Reading the interface between a minibinder and a blue light sensor protein

The target is a blue light sensor protein from Chromobacteriaceae, or possibly one domain of it: MLVRLTYCSRAHKSIDSDLVDDIMIAARKYNPPQGITGVLCYSKDVFVQSLEGGRAEVNLLYQKLAHDPRHQCLTLLDYQEVEQRRFANWSMAEVMMEKLNASLLLRYSAQTRLDPFSLPGASTALLLEALAEAGSTQIRH

The starting design is a minibinder of 80 residues: MLTFAEIARIIQSIVRGFGGDVFVSDNSLGAEDPDASWLTAYVHADDATLREILNIPEFEVRLKRLDDDNWYRLDVRARR

The predicted pose of the binder on its target:
Amino acid sequence: MLVRLTYCSRAHKSIDSDLVDDIMIAARKYNPPQGITGVLCYSKDVFVQSLEGGRAEVNLLYQKLAHDPRHQCLTLLDYQEVEQRRFANWSMAEVMMEKLNASLLLRYSAQTRLDPFSLPGASTALLLEALAEAGSTQIRH
Amino acid sequence: MLTFAEIARIIQSIVRGFGGDVFVSDNSLGAEDPDASWLTAYVHADDATLREILNIPEFEVRLKRLDDDNWYRLDVRARR
Repeated sequence: MLVRLTYCSRAHKSIDSDLVDDIMIAARKYNPPQGITGVLCYSKDVFVQSLEGGRAEVNLLYQKLAHDPRHQCLTLLDYQEVEQRRFANWSMAEVMMEKLNASLLLRYSAQTRLDPFSLPGASTALLLEALAEAGSTQIRH
Repeated sequence: MLTFAEIARIIQSIVRGFGGDVFVSDNSLGAEDPDASWLTAYVHADDATLREILNIPEFEVRLKRLDDDNWYRLDVRARR
């Protein structure tokens, strides 16, 4: 059973490159053996992440994230049983929210700035799926 | 001028050829100005691998050591 889970959270301190690098390396080491793929989107102090994989593996990872001391206000935005992956090419991709294209944001938001705590969870999930699809086109040709 | 896809392929070929591990993140995903973006690669690599990459004249490279286990971040784009 394949699922896609989207959540947001607040970091306790400003998200800097050291923290993102630590997350990306940890994801590279631990996600592939669990069959987990995903996208991490972040701002100065907010994480938004979509995770795909088997139900048991994704649910367990979400429980571990709930106990991770590097963030707070963990908020489940969307959870779907799916028939195919959207992030299959990514152990974990990363995207800075401040660099997001305004026209892409307006497709899912009334504003040109992403606020995942105020958007419908399904809209945030669709945005992250669109990022992965756009990246695959640009990177893979 | 090299594209991010071509840069990624070259880096992956070099790193894997020396027996290392690599994955690539495109910081320009959904970006307003992709020309201001860098390709980010996380590499598990030895000094010989890093020197091979740093010696490519077509690459502008920023290198950061991430841990004691020889993981590095490379930010790369086509020079000029």

The site spans several parts of the target. One helix carries acidic D18 and D21, nonpolar M24 and I25, and basic R28. Loop residue W90 precedes a strand that includes A93 to M96, and a helical stretch near the C-terminus supplies L131, A134, G135 and I139. All structures and binding outcomes here are computational estimates, and none has been measured.

Each trial mutates the best binder so far, called the incumbent. The first incumbent is the starting design, which cannot be placed on the target with confidence.

1. Problem: What happens when D21E lengthens an acid and F23V removes an aromatic ring in the binder's first strand? Solution: The variant ranks lower, and the starting design stays. Neither has a reliable pose, so contacts cannot explain the difference.

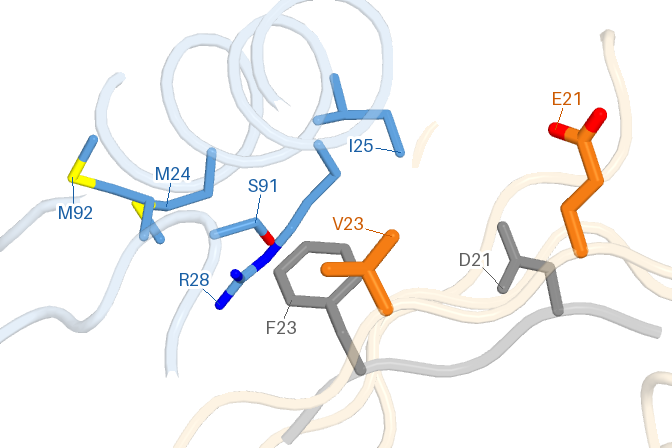
F23V and D21E near target M24, I25 and R28, with old side chains gray, new ones orange and target residues blue. Each close-up shows one of several predicted models, with close polar atoms joined by dashes; the text counts only contacts that most of the models share.

2. Problem: How does the binder fare with a larger ring in that strand, F23W? Solution: It ranks lower and is set aside. Tryptophan offers more surface than phenylalanine, but the binder's placement remains too uncertain to supply a reason.

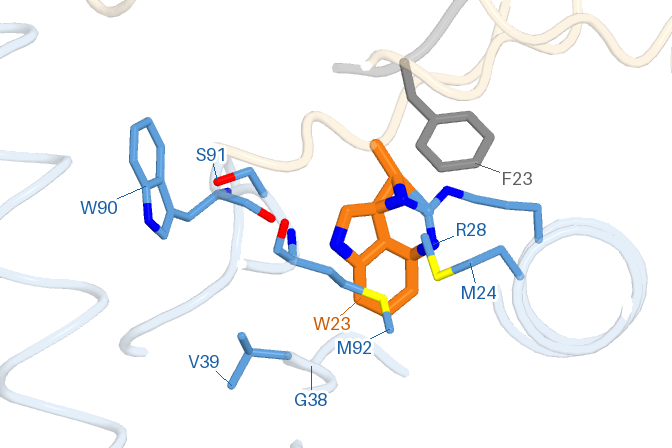
F23W with target M24, R28 and W90.

3. Problem: V22T replaces a methyl group with a hydroxyl in the first strand. What follows? Solution: This design ranks higher and becomes the incumbent. It now has a credible pose, in which binder T22 just grazes target R28. Threonine keeps the branched shape that suits strands, but so faint a contact does not explain the gain.

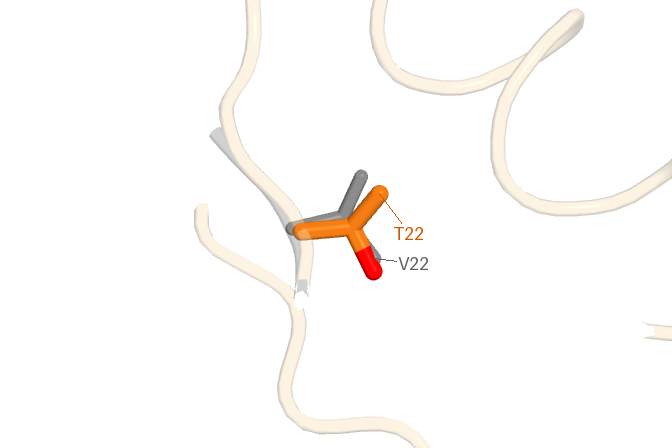
V22T, with no target residue near enough to draw.

4. Problem: Where does a design with N27R in the second helix and Y42F in the second strand rank? Solution: Far lower, with no dependable pose. In the incumbent, binder N27 brushes target E94, while binder Y42 hydrogen bonds to target D21 and E94. Phenylalanine lacks the hydroxyl for such bonds, a plausible cost, although the arginine may also contribute.

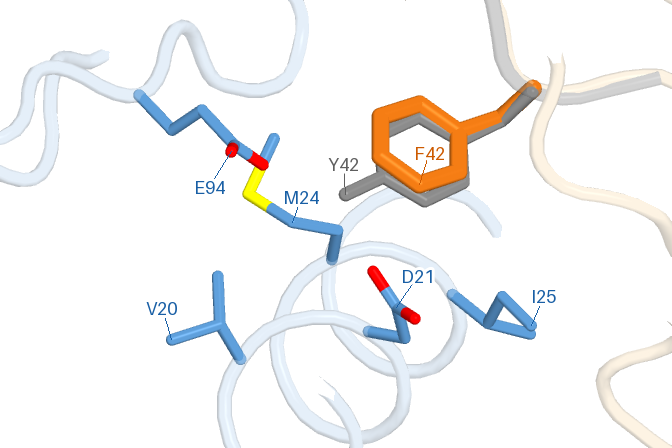
Y42F laid onto the earlier pose, beside target D21, M24 and E94.

5. Problem: What comes of pairing D21P in the first strand with L39I in the second? Solution: The pair ranks far lower. Binder D21 forms a salt bridge with target R28 in the incumbent, whereas binder L39 has no lasting contact. Proline removes the charge and a backbone hydrogen bond donor, which may explain why the pose becomes uncertain, though neither mutation is isolated.

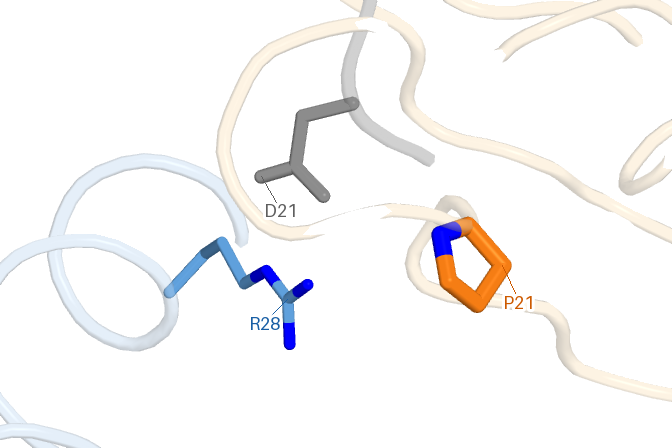
D21P laid onto the earlier pose, beside target R28.

6. Problem: Suppose the binder takes D21Q along with W71M in its fourth strand. How does it compare? Solution: It ranks far lower and cannot be placed reliably. Glutamine has no charge to pair with target R28, and methionine lacks the broad ring that binder W71 lays against target I25 and R28. Either loss could matter.

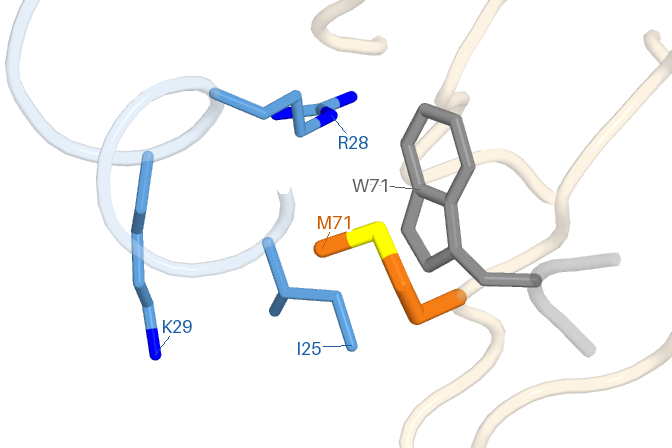
W71M near target I25, R28 and K29.

7. Problem: What is the effect of A8L in the first helix with L29E in the second? Solution: The result ranks far lower, its pose unresolved. In the incumbent, binder A8 makes no steady contact, but binder L29 rests against target V95, L131 and G135. Burying a charge on that nonpolar surface is probably costly, though A8L may share the blame.

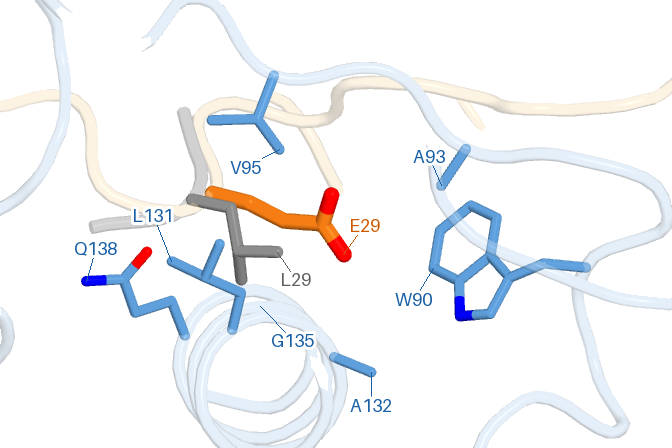
L29E among target W90, V95, L131 and G135.

8. Problem: How do D26M in the second helix and Y42T in the second strand fare together? Solution: They rank far lower, leaving no trustworthy pose. Before the change, binder D26 lies against target I139, and binder Y42 adds packing against target D21 and M24 to its hydrogen bonds. Threonine keeps a hydroxyl but probably lacks the reach. The methionine's part is unknown.

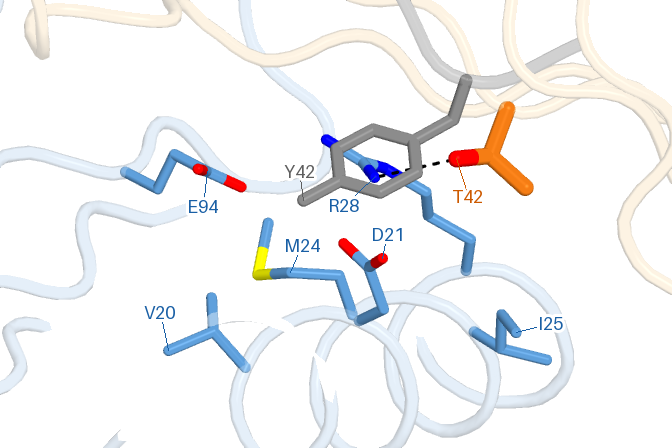
Y42T near target D21, M24 and E94.

9. Problem: Q12H alters the first helix and K64Y the third strand. What results? Solution: The design ranks far lower, and its placement is doubtful. In the incumbent, binder Q12 has no regular partner, while binder K64 hydrogen bonds to target S17 and forms salt bridges with target D18 and D21. Losing the positive charge beside these acids seems the likelier cause.

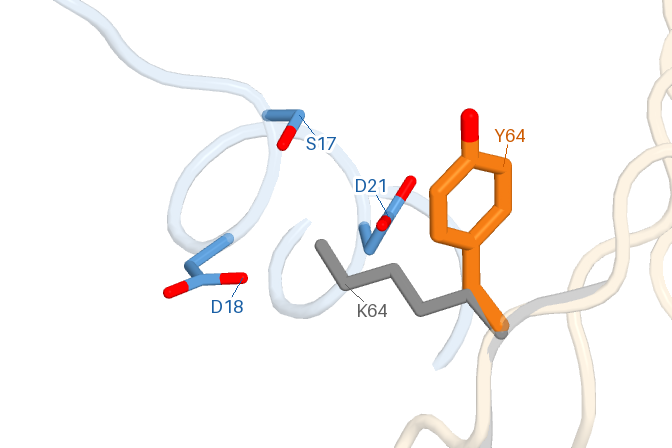
K64Y laid onto the earlier pose, beside target S17, D18 and D21.

10. Problem: What if F23A shrinks a side chain in the first strand while G30L adds one in the second helix? Solution: This combination ranks far lower, with no settled pose. In the incumbent, binder F23 covers target M24 and R28, and binder G30 shares a backbone hydrogen bond with target N101. Alanine cannot replace the ring's packing, but this trial does not separate the two mutations.

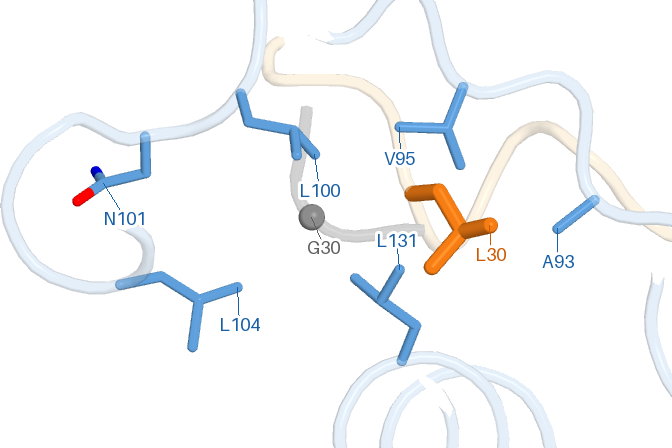
G30L near target V95, N101 and L131.

11. Problem: How does the binder respond to S25N in a loop and D26L in the adjoining second helix? Solution: It ranks higher, and both mutations enter the incumbent. Binder N25 hydrogen bonds to target E94, whose backbone the serine had engaged. Where aspartate met target I139, binder L26 nestles against target W90, A93, V95 and G135 and pairs its backbone with that of E94. The binder gives up L29's contact with target V95 and the backbone bonds from its G30 and E32 to target N101 and K99. Leucine's fit to a nonpolar patch plausibly outweighs these losses, though the gain belongs to the pair.

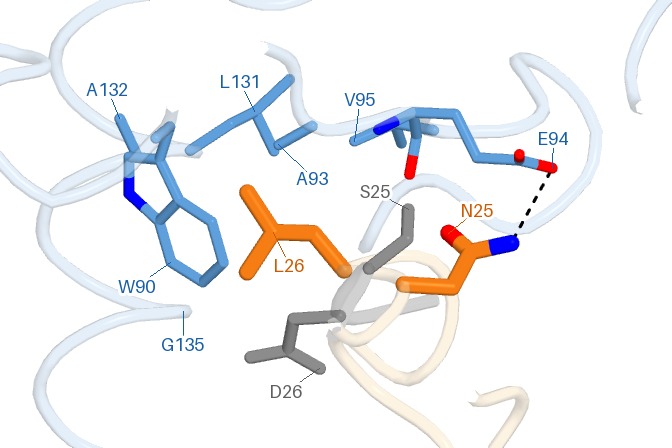
D26L and S25N with target W90, A93, E94 and V95.

12. Problem: Where do T3Y, near the binder's N-terminus, and L26I leave the design? Solution: It ranks lower. Binder position 3 has no steady contact either way. Binder I26 still meets target W90, A93 and V95, but loses target G135 and the backbone bond to E94. Isoleucine branches nearer the backbone than leucine, which may spoil the fit.

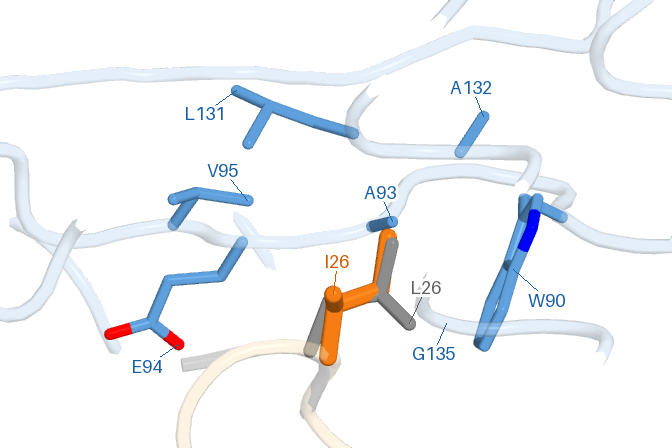
L26I among target W90, A93, V95 and G135.

13. Problem: What do R9E in the first helix and S28A in the second do? Solution: The variant ranks about level with the incumbent, which stays. Binder R9 only skims target R140, E9 has no stable partner, and binder position 28 has none in either form. Little appears to be at stake here, even with a charge reversed.

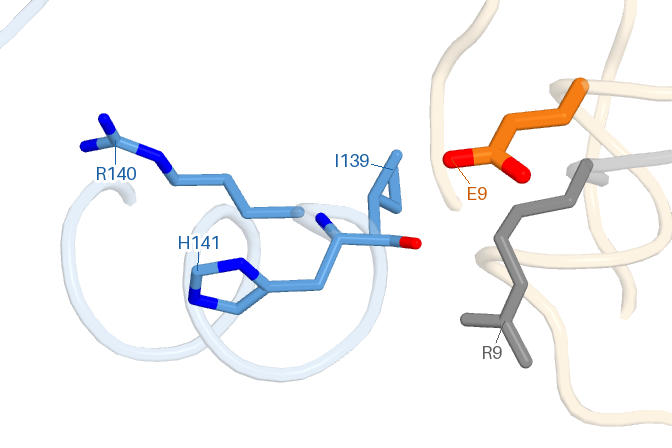
R9E near target I139, R140 and H141.

14. Problem: How does a charge reversal in the first strand, D21K, turn out? Solution: It ranks far lower, and confidence in the pose disappears. The binder's aspartate pairs with target R28, whereas lysine would set one positive charge against another. As a lone mutation, this supports the inference that the salt bridge also matters in trials 5 and 6.

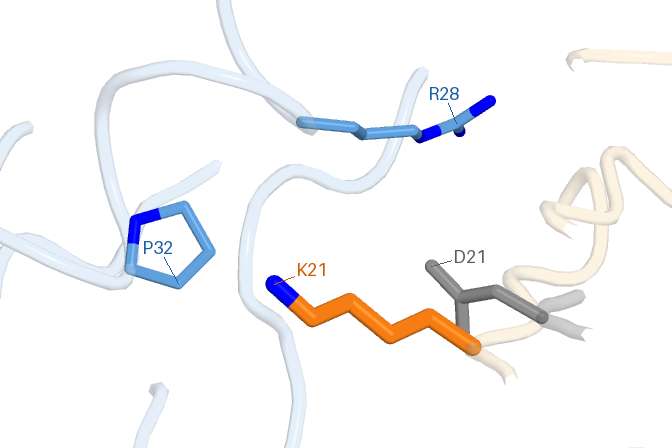
D21K beside target R28 and P32.

15. Problem: What happens when F23A accompanies N25S, which returns serine to the loop? Solution: Together they rank far lower and yield no convincing pose. In the incumbent, binder F23 lies across target M24, I25 and R28, and binder N25 hydrogen bonds to target E94. F23A is shared with trial 10, which casts suspicion on the missing ring without isolating it.

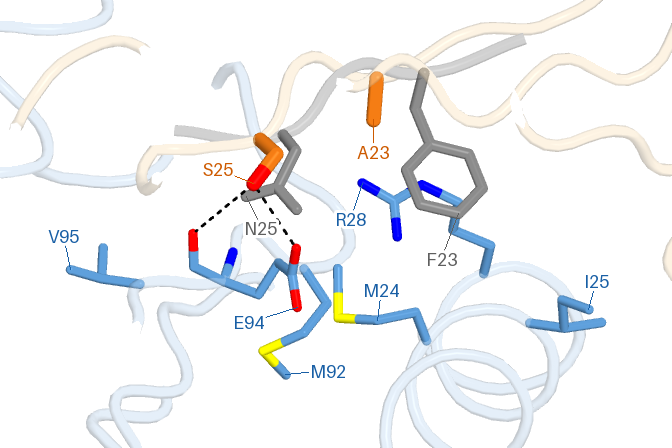
F23A and N25S with target M24, I25, R28 and E94.

16. Problem: Y42R puts a positive charge in the second strand. How does it rank? Solution: Far lower, with the pose in doubt. Binder Y42 hydrogen bonds to target D21 and E94 and presses against target D21, M24 and I25. Arginine could in principle pair with the acids, so the result suggests that the site favors a rigid ring tipped with a hydroxyl.

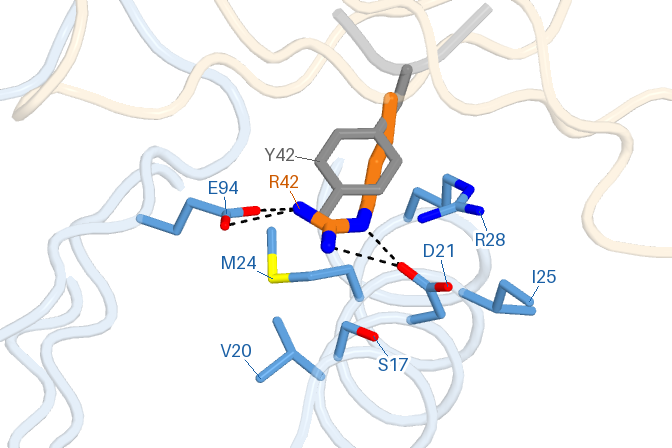
Y42R near target D21, M24, I25 and E94.

17. Problem: What follows from enlarging a side chain in the first helix with A5F? Solution: The design ranks far lower and has no secure placement. Binder A5 lightly touches target Q138 and I139, so a phenyl ring may need more room than this spot offers.

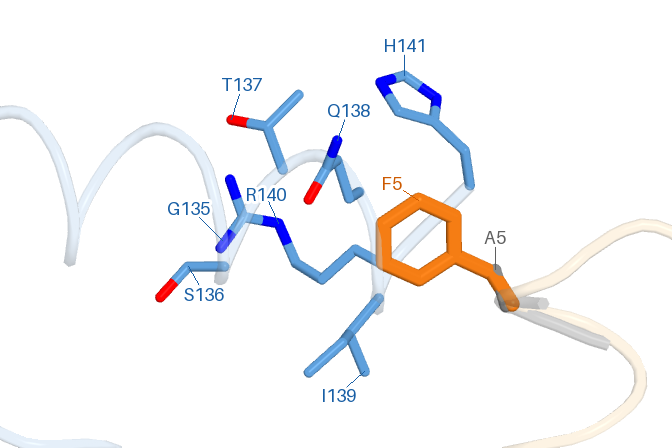
A5F laid onto the earlier pose, beside target Q138 and I139.

18. Problem: How does N25S in the loop combine with G30L in the second helix? Solution: The pair ranks far higher and is carried forward. Binder S25 keeps a hydrogen bond to target E94, though not the packing. Where glycine grazed target N101, binder L30 sits against target A134. Binder V24 gains contact with target W90, and binder T22 a backbone hydrogen bond to target R28. Binder L26 trades its backbone pairing with target E94 for a different backbone hydrogen bond to that residue and leaves target G135, while binder Y42 leaves target I25. Added nonpolar packing and a resettled interface may explain the gain, which neither mutation can claim alone. Both appear earlier alongside F23A, strengthening the suspicion against that alanine.

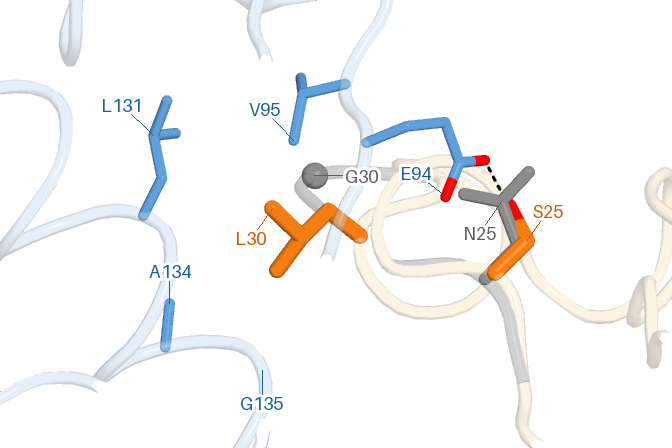
G30L and N25S near target E94 and A134, with the old binder laid onto the new pose.

The best design overall comes from trial 18 and ranks far higher than the start, differing from it by V22T, D26L and G30L: MLTFAEIARIIQSIVRGFGGDTFVSLNSLLAEDPDASWLTAYVHADDATLREILNIPEFEVRLKRLDDDNWYRLDVRARR

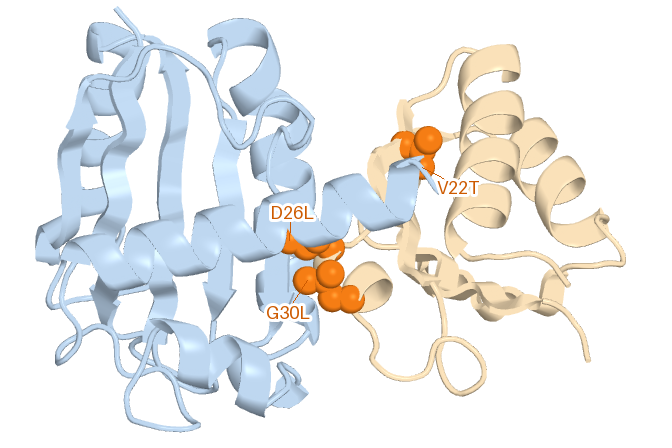
The final complex, with the target pale blue, the binder pale orange and side chains that differ from the start as orange spheres.

Along the target helix from D18 to R28, the predictions favor complementary charges combined with aromatic packing. Binder D21 pairs with target R28, binder K64 with target D18 and D21, and binder R73, which no trial varies, with target D21. The binder's F23, Y42 and W71 cover target M24, I25 and R28 between them, and the tyrosine also hydrogen bonds to target D21.

Across the rest of the site, the predictions favor leucines in the binder's second helix: L26 against target W90, A93, V95 and L131, L29 against target W90 and I139, and L30 against target A134. Small polar residues complete the modelled interface, with binder S25 and N27 hydrogen bonding to the target strand around E94, and threonine preferred to valine at binder position 22.

The clearest things to avoid in the binder, each seen as a single mutation, are lysine at 21, arginine at 42, a bulky ring at 5 and, in the starting design, tryptophan at 23. Paired mutations suggest, less firmly, that predicted binding also suffers from removing the ring at 23 or 71, the hydroxyl at 42 or the positive charge at 64, and from placing an acid at 29 or isoleucine at 26.